Side-chain swaps in a minibinder for a HEPN domain protein

The target was a HEPN domain-containing protein from Thermoproteaceae.

Target sequence: MGLEDWLDRGIAFMKMAYIALSSGVYNLTCFNAHQAIEMFLKGLIVDATGSRPFTCSLTELLEFLKRLGREVPEGAFREAEWMEPHYILARYPARGVKPYTETTAKRCIAVMELITGLVEKWSGRSLPRG

Starting binder sequence: SLEKFKSEEEYKEADAKLNAKIDELQYKKKDEVAGKTKGEIFNKFISYLIQLAEARKEGGQEGMVKVIAIQKEMIAWLESIPQ

Folding the sequences together gives this model.
Amino acid sequence: MGLEDWLDRGIAFMKMAYIALSSGVYNLTCFNAHQAIEMFLKGLIVDATGSRPFTCSLTELLEFLKRLGREVPEGAFREAEWMEPHYILARYPARGVKPYTETTAKRCIAVMELITGLVEKWSGRSLPRG
Amino acid sequence: SLEKFKSEEEYKEADAKLNAKIDELQYKKKDEVAGKTKGEIFNKFISYLIQLAEARKEGGQEGMVKVIAIQKEMIAWLESIPQ
């Protein structure tokens, strides 16, 4: 299972995030955006080290990459931290949780696109949006 | 003191087997290992990942031997962590 397989999974989640956005399914927009990022970052870590971290935390995955020598902008950490709860909240109905809005879903897409751009820079690979 | 690998297939088999063991131990110790960018265990886990990345980048027989040695040391360390 090489880097390409991880990137392909991330691309699939990214495609589903765009489909969910255009379909008005905003919680799944954010879930799929999170999953796309997770697959991309884990793929890079496995490619470099041979080991996949078990964590689903985007900020921990970015910290791994930073310590492995990648330049990670502080804005990427900030946006990943904002996006972190959507992995859980987007999947499970919970009392008192507001419905996901188009504005929130578009921000999830923006975070995904920001981090995808970093992954392209670090890997030298093209990751088609849309 | 480790013997060199006779073939790329022999190395890939050993590498995959030890990675599978690391994955298993990481899962068993996930609360101890996956801390938020702090803690001695989290930092030591990252230091092993850095060593692995350097050994894999080195390549050749020397790199392969280092990868396997680091993986074995990492496994012993993970096993030593109380649950």

All structures and binding effects described here were computed, not measured.

The first round made K30M and R56K in the starting binder, the initial reference. Lys30 had grazed target Phe54, while Arg56 lay against target Thr49 and hydrogen-bonded to its backbone. The pair was predicted to weaken binding. No reliable pose emerged, but lysine may have lacked arginine's reach.

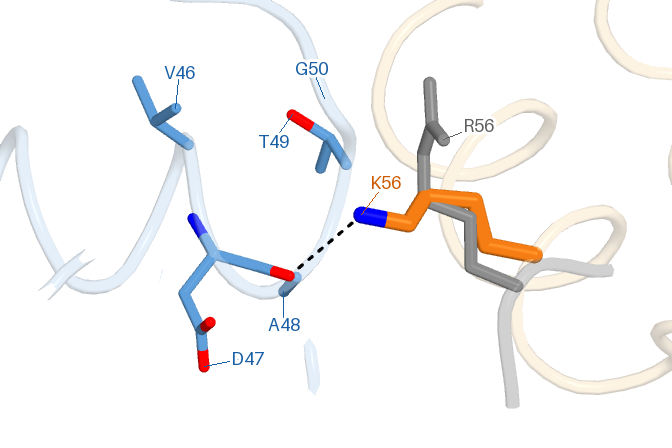
R56K is shown near target Thr49 and Gly50, with the old side chain gray, the new one orange and target residues blue. Each close-up shows one of several predicted models, with close polar atoms joined by dashes; some don't hold up in repeat predictions, and the text doesn't count them.

Round two combined Y27F, A34E, K36A and L49A. Tyr27 had touched target Phe54, Ala34 target Thr55, and Leu49 target Thr49 and Phe64; the Lys36 backbone hydrogen-bonded to target Glu60. Modeling suggested that these swaps loosened binding relative to the reference. Placement was uncertain, though trimming Leu49 could have left a hydrophobic gap.

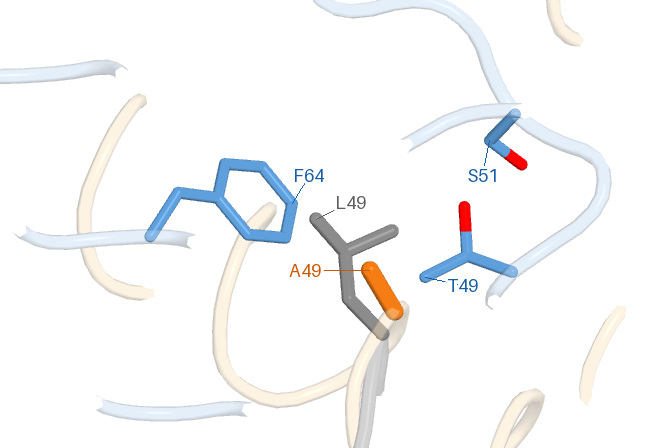
L49A is shown with target Thr49, Ser51 and Phe64.

Round three tried K36N, N43K, I50Y and R56K. Lys36 and Arg56 had bonded to target Glu60 and Thr49, respectively, while Ile50 rested on target Arg67 and Asn43 brushed it. The set was worth a look because it was predicted to impair binding. Without a dependable pose, no single swap could be blamed.

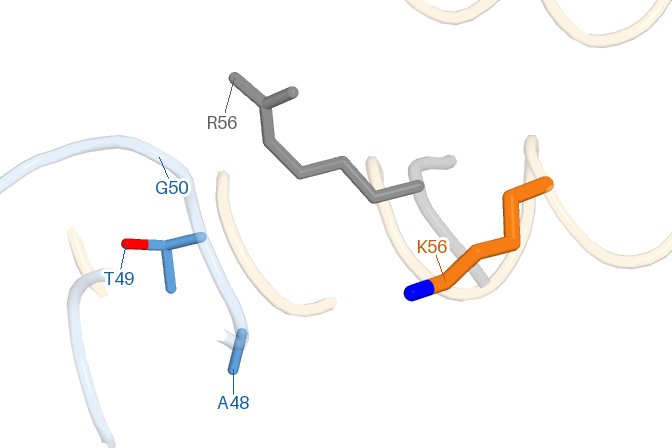
R56K is overlaid on the reference pose beside target Ala48, Thr49 and Gly50.

Round four paired K30Y, in the loop skimming target Phe54, with I50L, where the second helix met target Arg67. The swaps weakened predicted binding. The new contacts were unresolved, leaving the cause open.

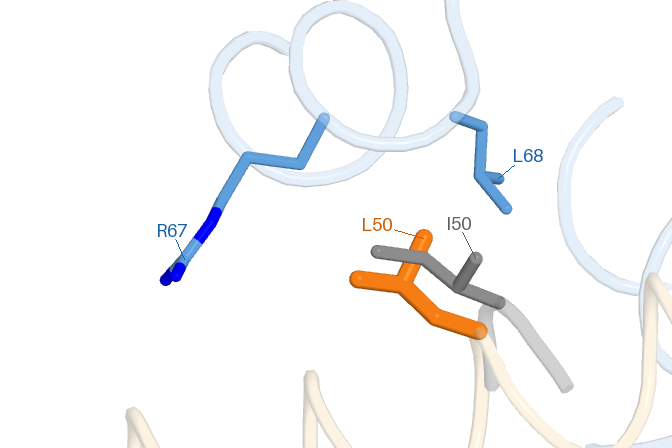
I50L is shown with target Arg67 and Leu68.

Round five made Q26I, K36G, F45M and L49Y. Gln26 had touched target Pro53 and Phe54 and hydrogen-bonded to that loop's backbone. Lys36 bonded to target Glu60, Phe45 had no steady partner, and Leu49 met target Thr49 and Phe64. The modeled complex suggested essentially unchanged binding, and the reference stayed.

The hydrogen bonds from binder positions 26 and 36 disappeared, but Ile26, Met45 and Phe42 lay against target Phe54. Tyr49 spread along the same target loop and bonded to its Arg52 backbone. Gains and losses probably canceled.

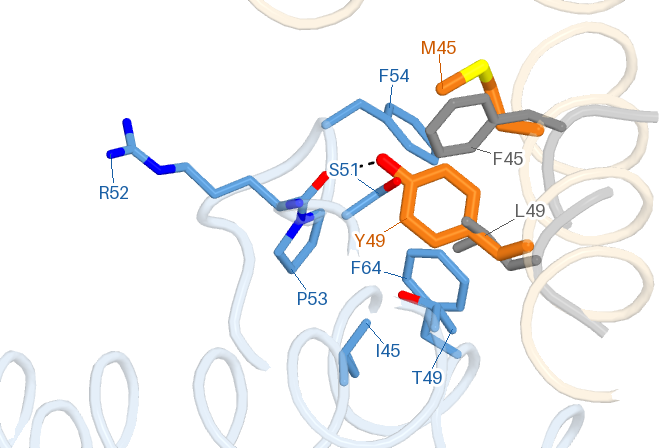
L49Y and F45M are shown with target Thr49, Arg52, Pro53, Phe54 and Phe64.

Round six tested A20E, at a first-helix position without steady target contact. The swap merited a look because it did not appreciably move predicted binding. Glutamate found no partner either, which likely explained the result, and it was not kept.

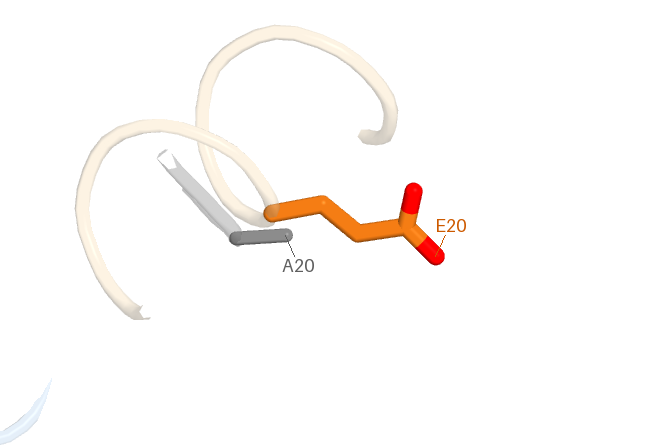
A20E is shown with no target residue close enough to draw.

Round seven combined N19Y, G35R, L52Y and R56L. Asn19 and Arg56 had hydrogen-bonded to the target backbone at Gly50 and Thr49, respectively. Gly35 brushed target Glu60, and Leu52 target Thr49 and Ser51. The combination was predicted to weaken binding. Its pose was uncertain, but a leucine side chain at binder position 56 could not have supplied a hydrogen bond, one possible cost.

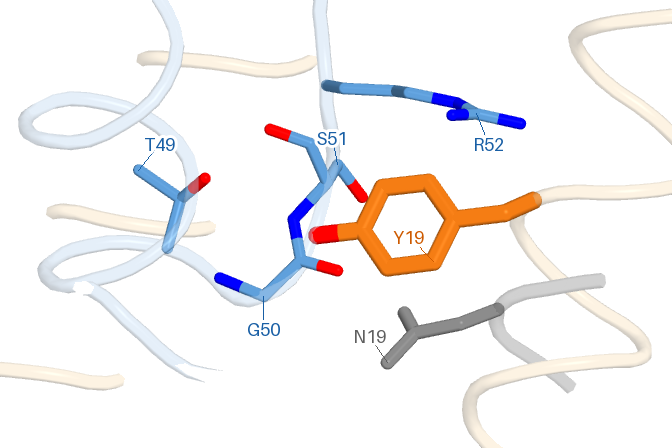
N19Y is overlaid on the reference pose near target Gly50, Ser51 and Arg52.

Round eight made L49Q and A53L in the second helix. Leu49 had contacted target Thr49 and Phe64, and Ala53 target Ala48. Modeling suggested looser binding than the reference. No trustworthy arrangement emerged; a polar amide may have suited the hydrophobic patch poorly, or the larger Leu53 may have crowded it.

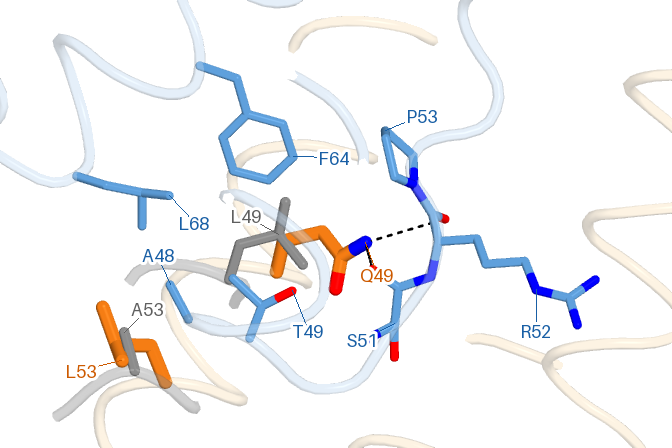
L49Q and A53L are shown with target Ala48, Thr49 and Phe64.

Round nine tried Q26Y and K30I. Gln26 had hydrogen-bonded to the backbone of target Arg52 and Phe54, while Lys30 only skimmed the latter. The pair deserved attention because it impaired predicted binding. The binder could not be placed reliably, and lost hydrogen bonds seemed an incomplete explanation, since round five had tolerated that loss.

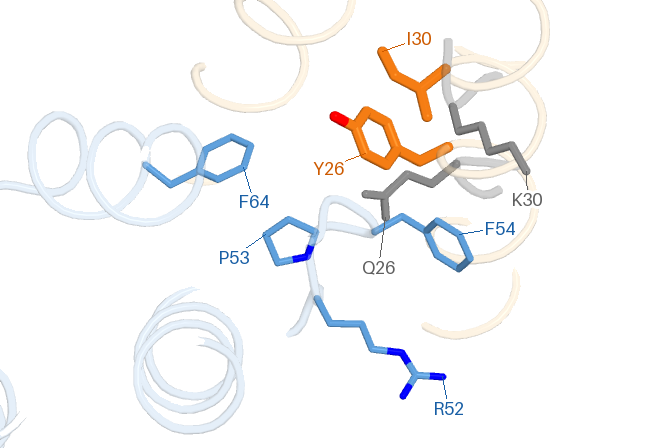
Q26Y and K30I are overlaid on the reference pose near target Arg52, Pro53 and Phe54.

Round ten tested I46V, shortening a second-helix residue that rested on target Phe64 and Arg67. The swap had no clear effect on predicted binding and was set aside. Valine kept both partners, and binder Phe42 gained contact with target Glu63, so the missing methyl group apparently mattered little.

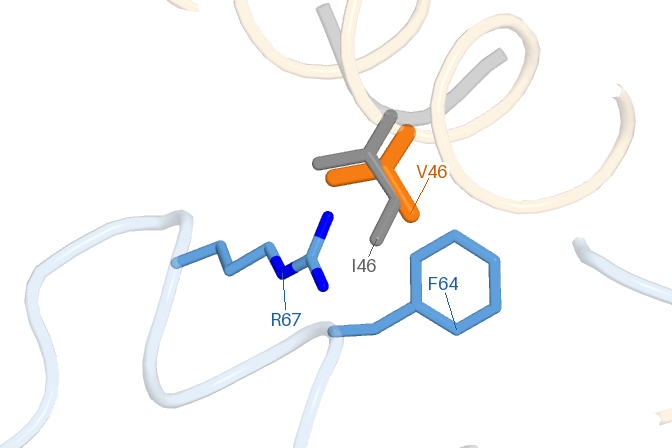
I46V is shown with target Phe64 and Arg67.

Round eleven paired K28R with I46L. Lys28 had no lasting target contact, while Ile46 sat against target Phe64 and Arg67. The modeled complex suggested that the pair tightened binding greatly, and this design became the reference.

Arg28 made no steady contact and Leu46 kept the same partners, but the pose shifted. Binder Asn19 and Ile22 settled against target Arg52, with Ile22 also reaching target Phe54. Binder Gln26 lost its bonds to the target backbone, and Tyr27 left target Phe54. Leucine branches farther from the backbone than isoleucine, which may have let the helix seat differently.

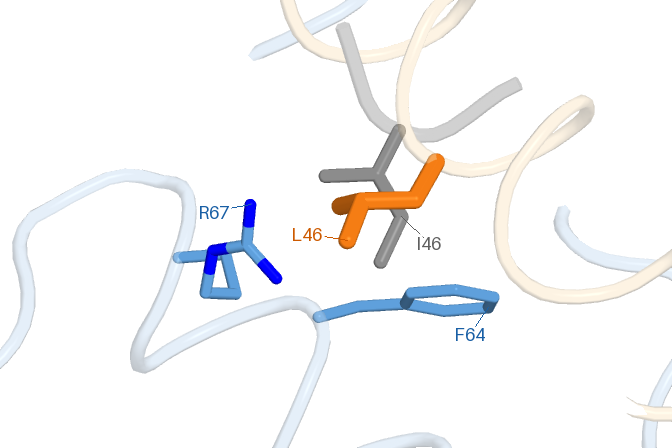
I46L is shown with target Phe64 and Arg67.

Round twelve tested K38R in the second helix, where lysine had no steady partner. The swap was worth a look because it improved predicted binding, and it joined the reference. Arg38 formed a salt bridge with target Glu60 and a hydrogen bond to target Thr55. Binder Phe42 gained contact with target Phe54, while binder Lys36 and Thr37 gave up contacts. Arginine's long side chain and broad guanidinium group probably reached partners that lysine could not hold.

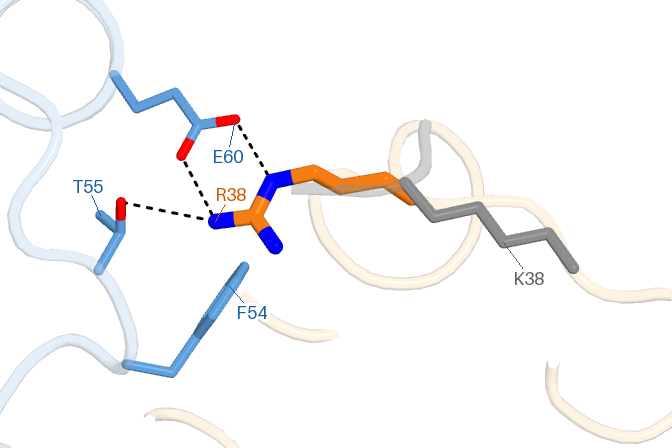
K38R is shown with target Phe54, Thr55 and Glu60.

Round thirteen made D31N, neutralizing a loop residue without steady target contact. The swap was predicted to weaken binding sharply, and no reliable pose remained. Contacts did not explain this; the aspartate perhaps supported the binder's own loop.

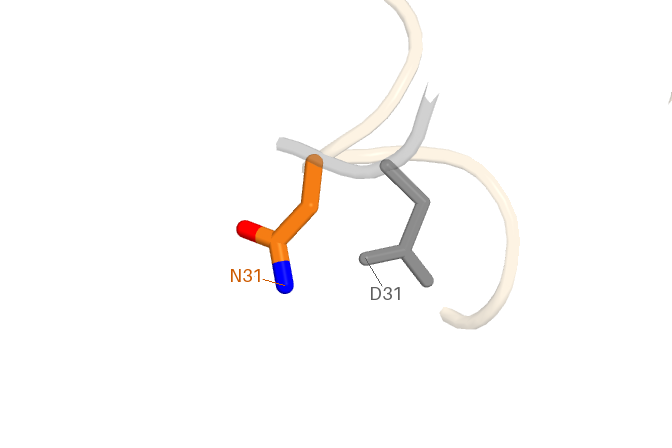
D31N is overlaid on the reference pose, with no target residue close enough to draw.

Round fourteen tried E32S at the neighboring loop position, also without a steady target partner. The modeled complex suggested about the same binding, so the reference stood. Serine stayed clear of the target too, and this charge appeared dispensable.

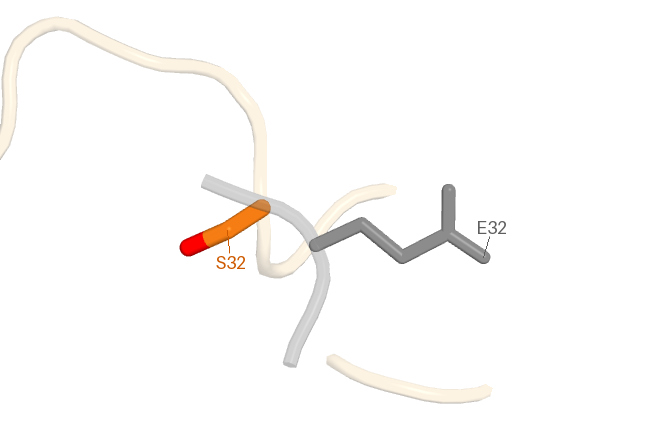
E32S is shown with no target residue close enough to draw.

Round fifteen combined R38N and F42Y. Arg38 had held target Thr55 and Glu60, while Phe42 nestled among target Phe54, Glu60, Glu63 and Phe64. The pair was notable because it severely impaired predicted binding.

Asn38 had no steady partner, and Tyr42 lost target Phe54. New bonds from binder Gly35 to target Thr55, and from binder Lys36 to target Thr59 and Glu84, did not compensate. Short, neutral asparagine could not replace the salt bridge, and tyrosine's hydroxyl may have displaced the ring, although the effects were not separated.

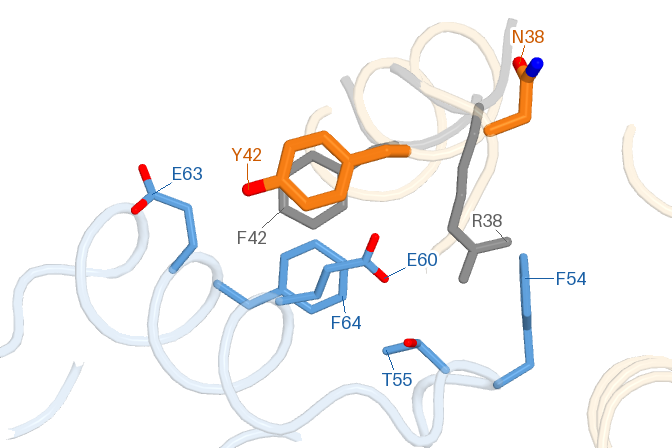
F42Y and R38N are shown with target Phe54, Thr55, Glu60, Glu63 and Phe64.

Round sixteen made V33P, R56Q, M64L and I70V. Only Arg56 had steadily engaged the target, by then touching its Thr49 and Gly50 and bonding to its Asp47 backbone. The set improved predicted binding, and all four swaps entered the reference.

Gln56 hydrogen-bonded to the backbone of target Asp47, Ala48 and Gly50, where a helix ended. Its amide plausibly suited the exposed backbone there. Binder Pro33 in the loop and Leu64 and Val70 in the third helix stayed off the interface, but could have contributed through the fold.

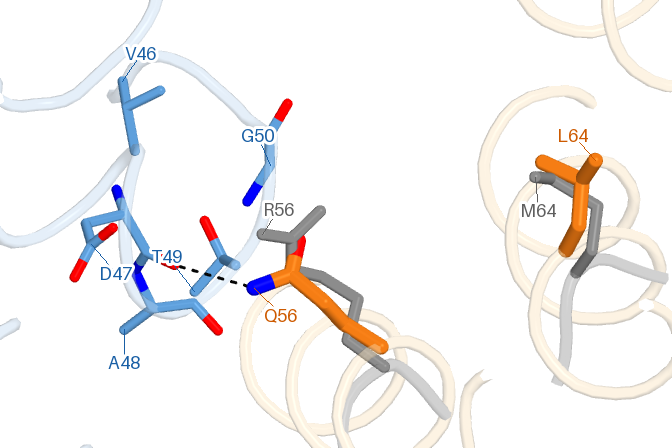
R56Q and M64L are shown with target Asp47, Ala48, Thr49 and Gly50.

Round seventeen tested L46I, restoring the original residue where leucine lay against target Phe64 and Arg67. The modeled complex suggested looser binding, so leucine stayed. Ile46 kept both partners and added target Leu68, and binder Asn43 bonded to target Arg67, but binder Gln26 lost a hydrogen bond to target Lys42. This isolated reversal supported a role for leucine in round eleven, probably through its shape.

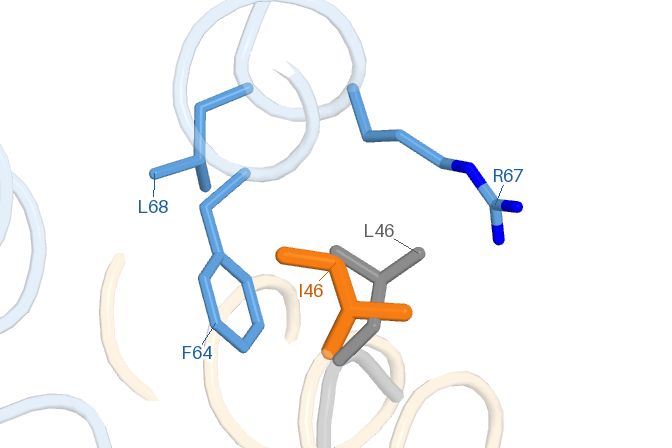
L46I is shown with target Phe64, Arg67 and Leu68.

Round eighteen paired N19Q with F42H. Asn19 had touched and hydrogen-bonded to target Arg52, and Phe42 contacted target Phe54, Glu60, Glu63 and Phe64. The pair merited attention because it greatly impaired predicted binding. The pose was unresolved; a longer amide may have misaligned the hydrogen bonds, or polar histidine may have fitted poorly between the target's rings.

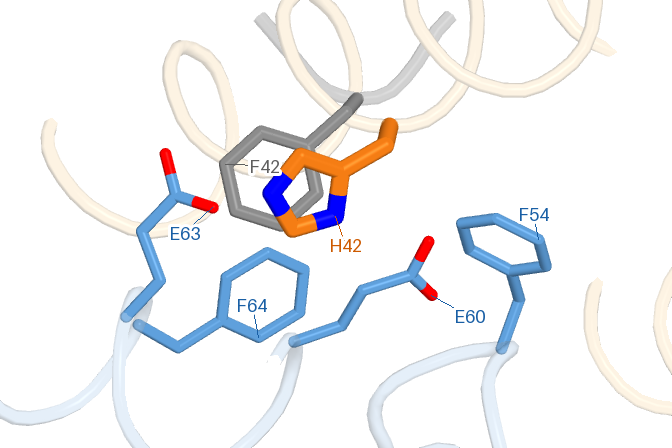
F42H is shown with target Phe54, Glu60, Glu63 and Phe64.

Round nineteen tried F42W and L46Y. Both old residues had touched target Phe64, with Phe42 also reaching target Phe54 and Leu46 target Arg67. The swaps were predicted to weaken binding greatly. No dependable pose emerged, possibly because the larger rings overfilled the site.

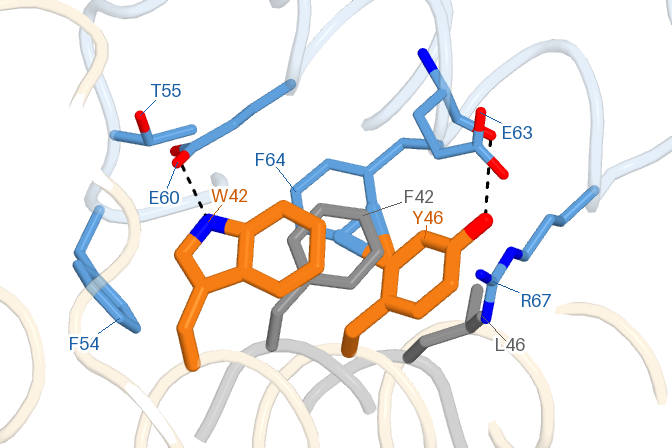
F42W and L46Y are shown with target Phe54, Glu60, Phe64 and Arg67.

The best design was that of round sixteen, carrying K28R, V33P, K38R, I46L, R56Q, M64L and I70V. It was predicted to bind far better than the start, with a confidently modeled interface.

Final binder sequence: SLEKFKSEEEYKEADAKLNAKIDELQYRKKDEPAGKTRGEIFNKFLSYLIQLAEAQKEGGQEGLVKVIAVQKEMIAWLESIPQ

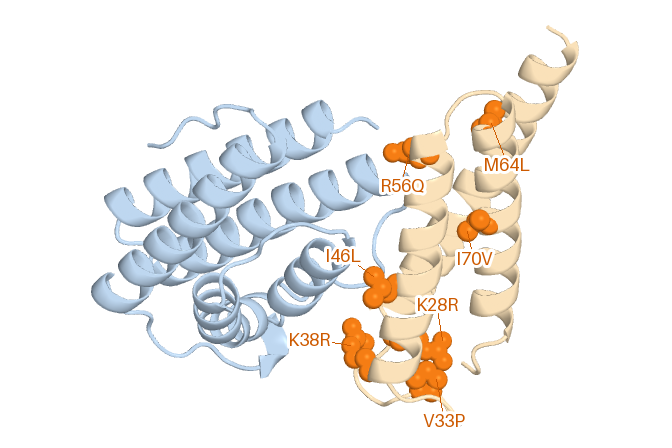
The final complex is shown with the target pale blue, the binder pale orange and the changed side chains as orange spheres.

The predictions favored a hydrophobic center on the binder's second helix: Phe42 and Phe45 against target Phe54 and Phe64, leucine rather than a beta-branched residue at position 46, and Leu49, Leu52 and Ala53 over target Thr49. Binder Ile22, Leu25 and Ile41 further enclosed target Phe54. Around this center they favored polar partners: Arg38 for target Glu60, Asn19 and Asp23 for target Arg52, Gln26 for target Lys42, and Gln56 for the backbone at the target's helix end.

The predictions argued against replacing binder Asp31 with asparagine, although it made no steady target contact. Less certainly, because those swaps came in groups, they also disfavored larger or more polar rings at binder position 42, tyrosine at 46, and alanine or glutamine at 49.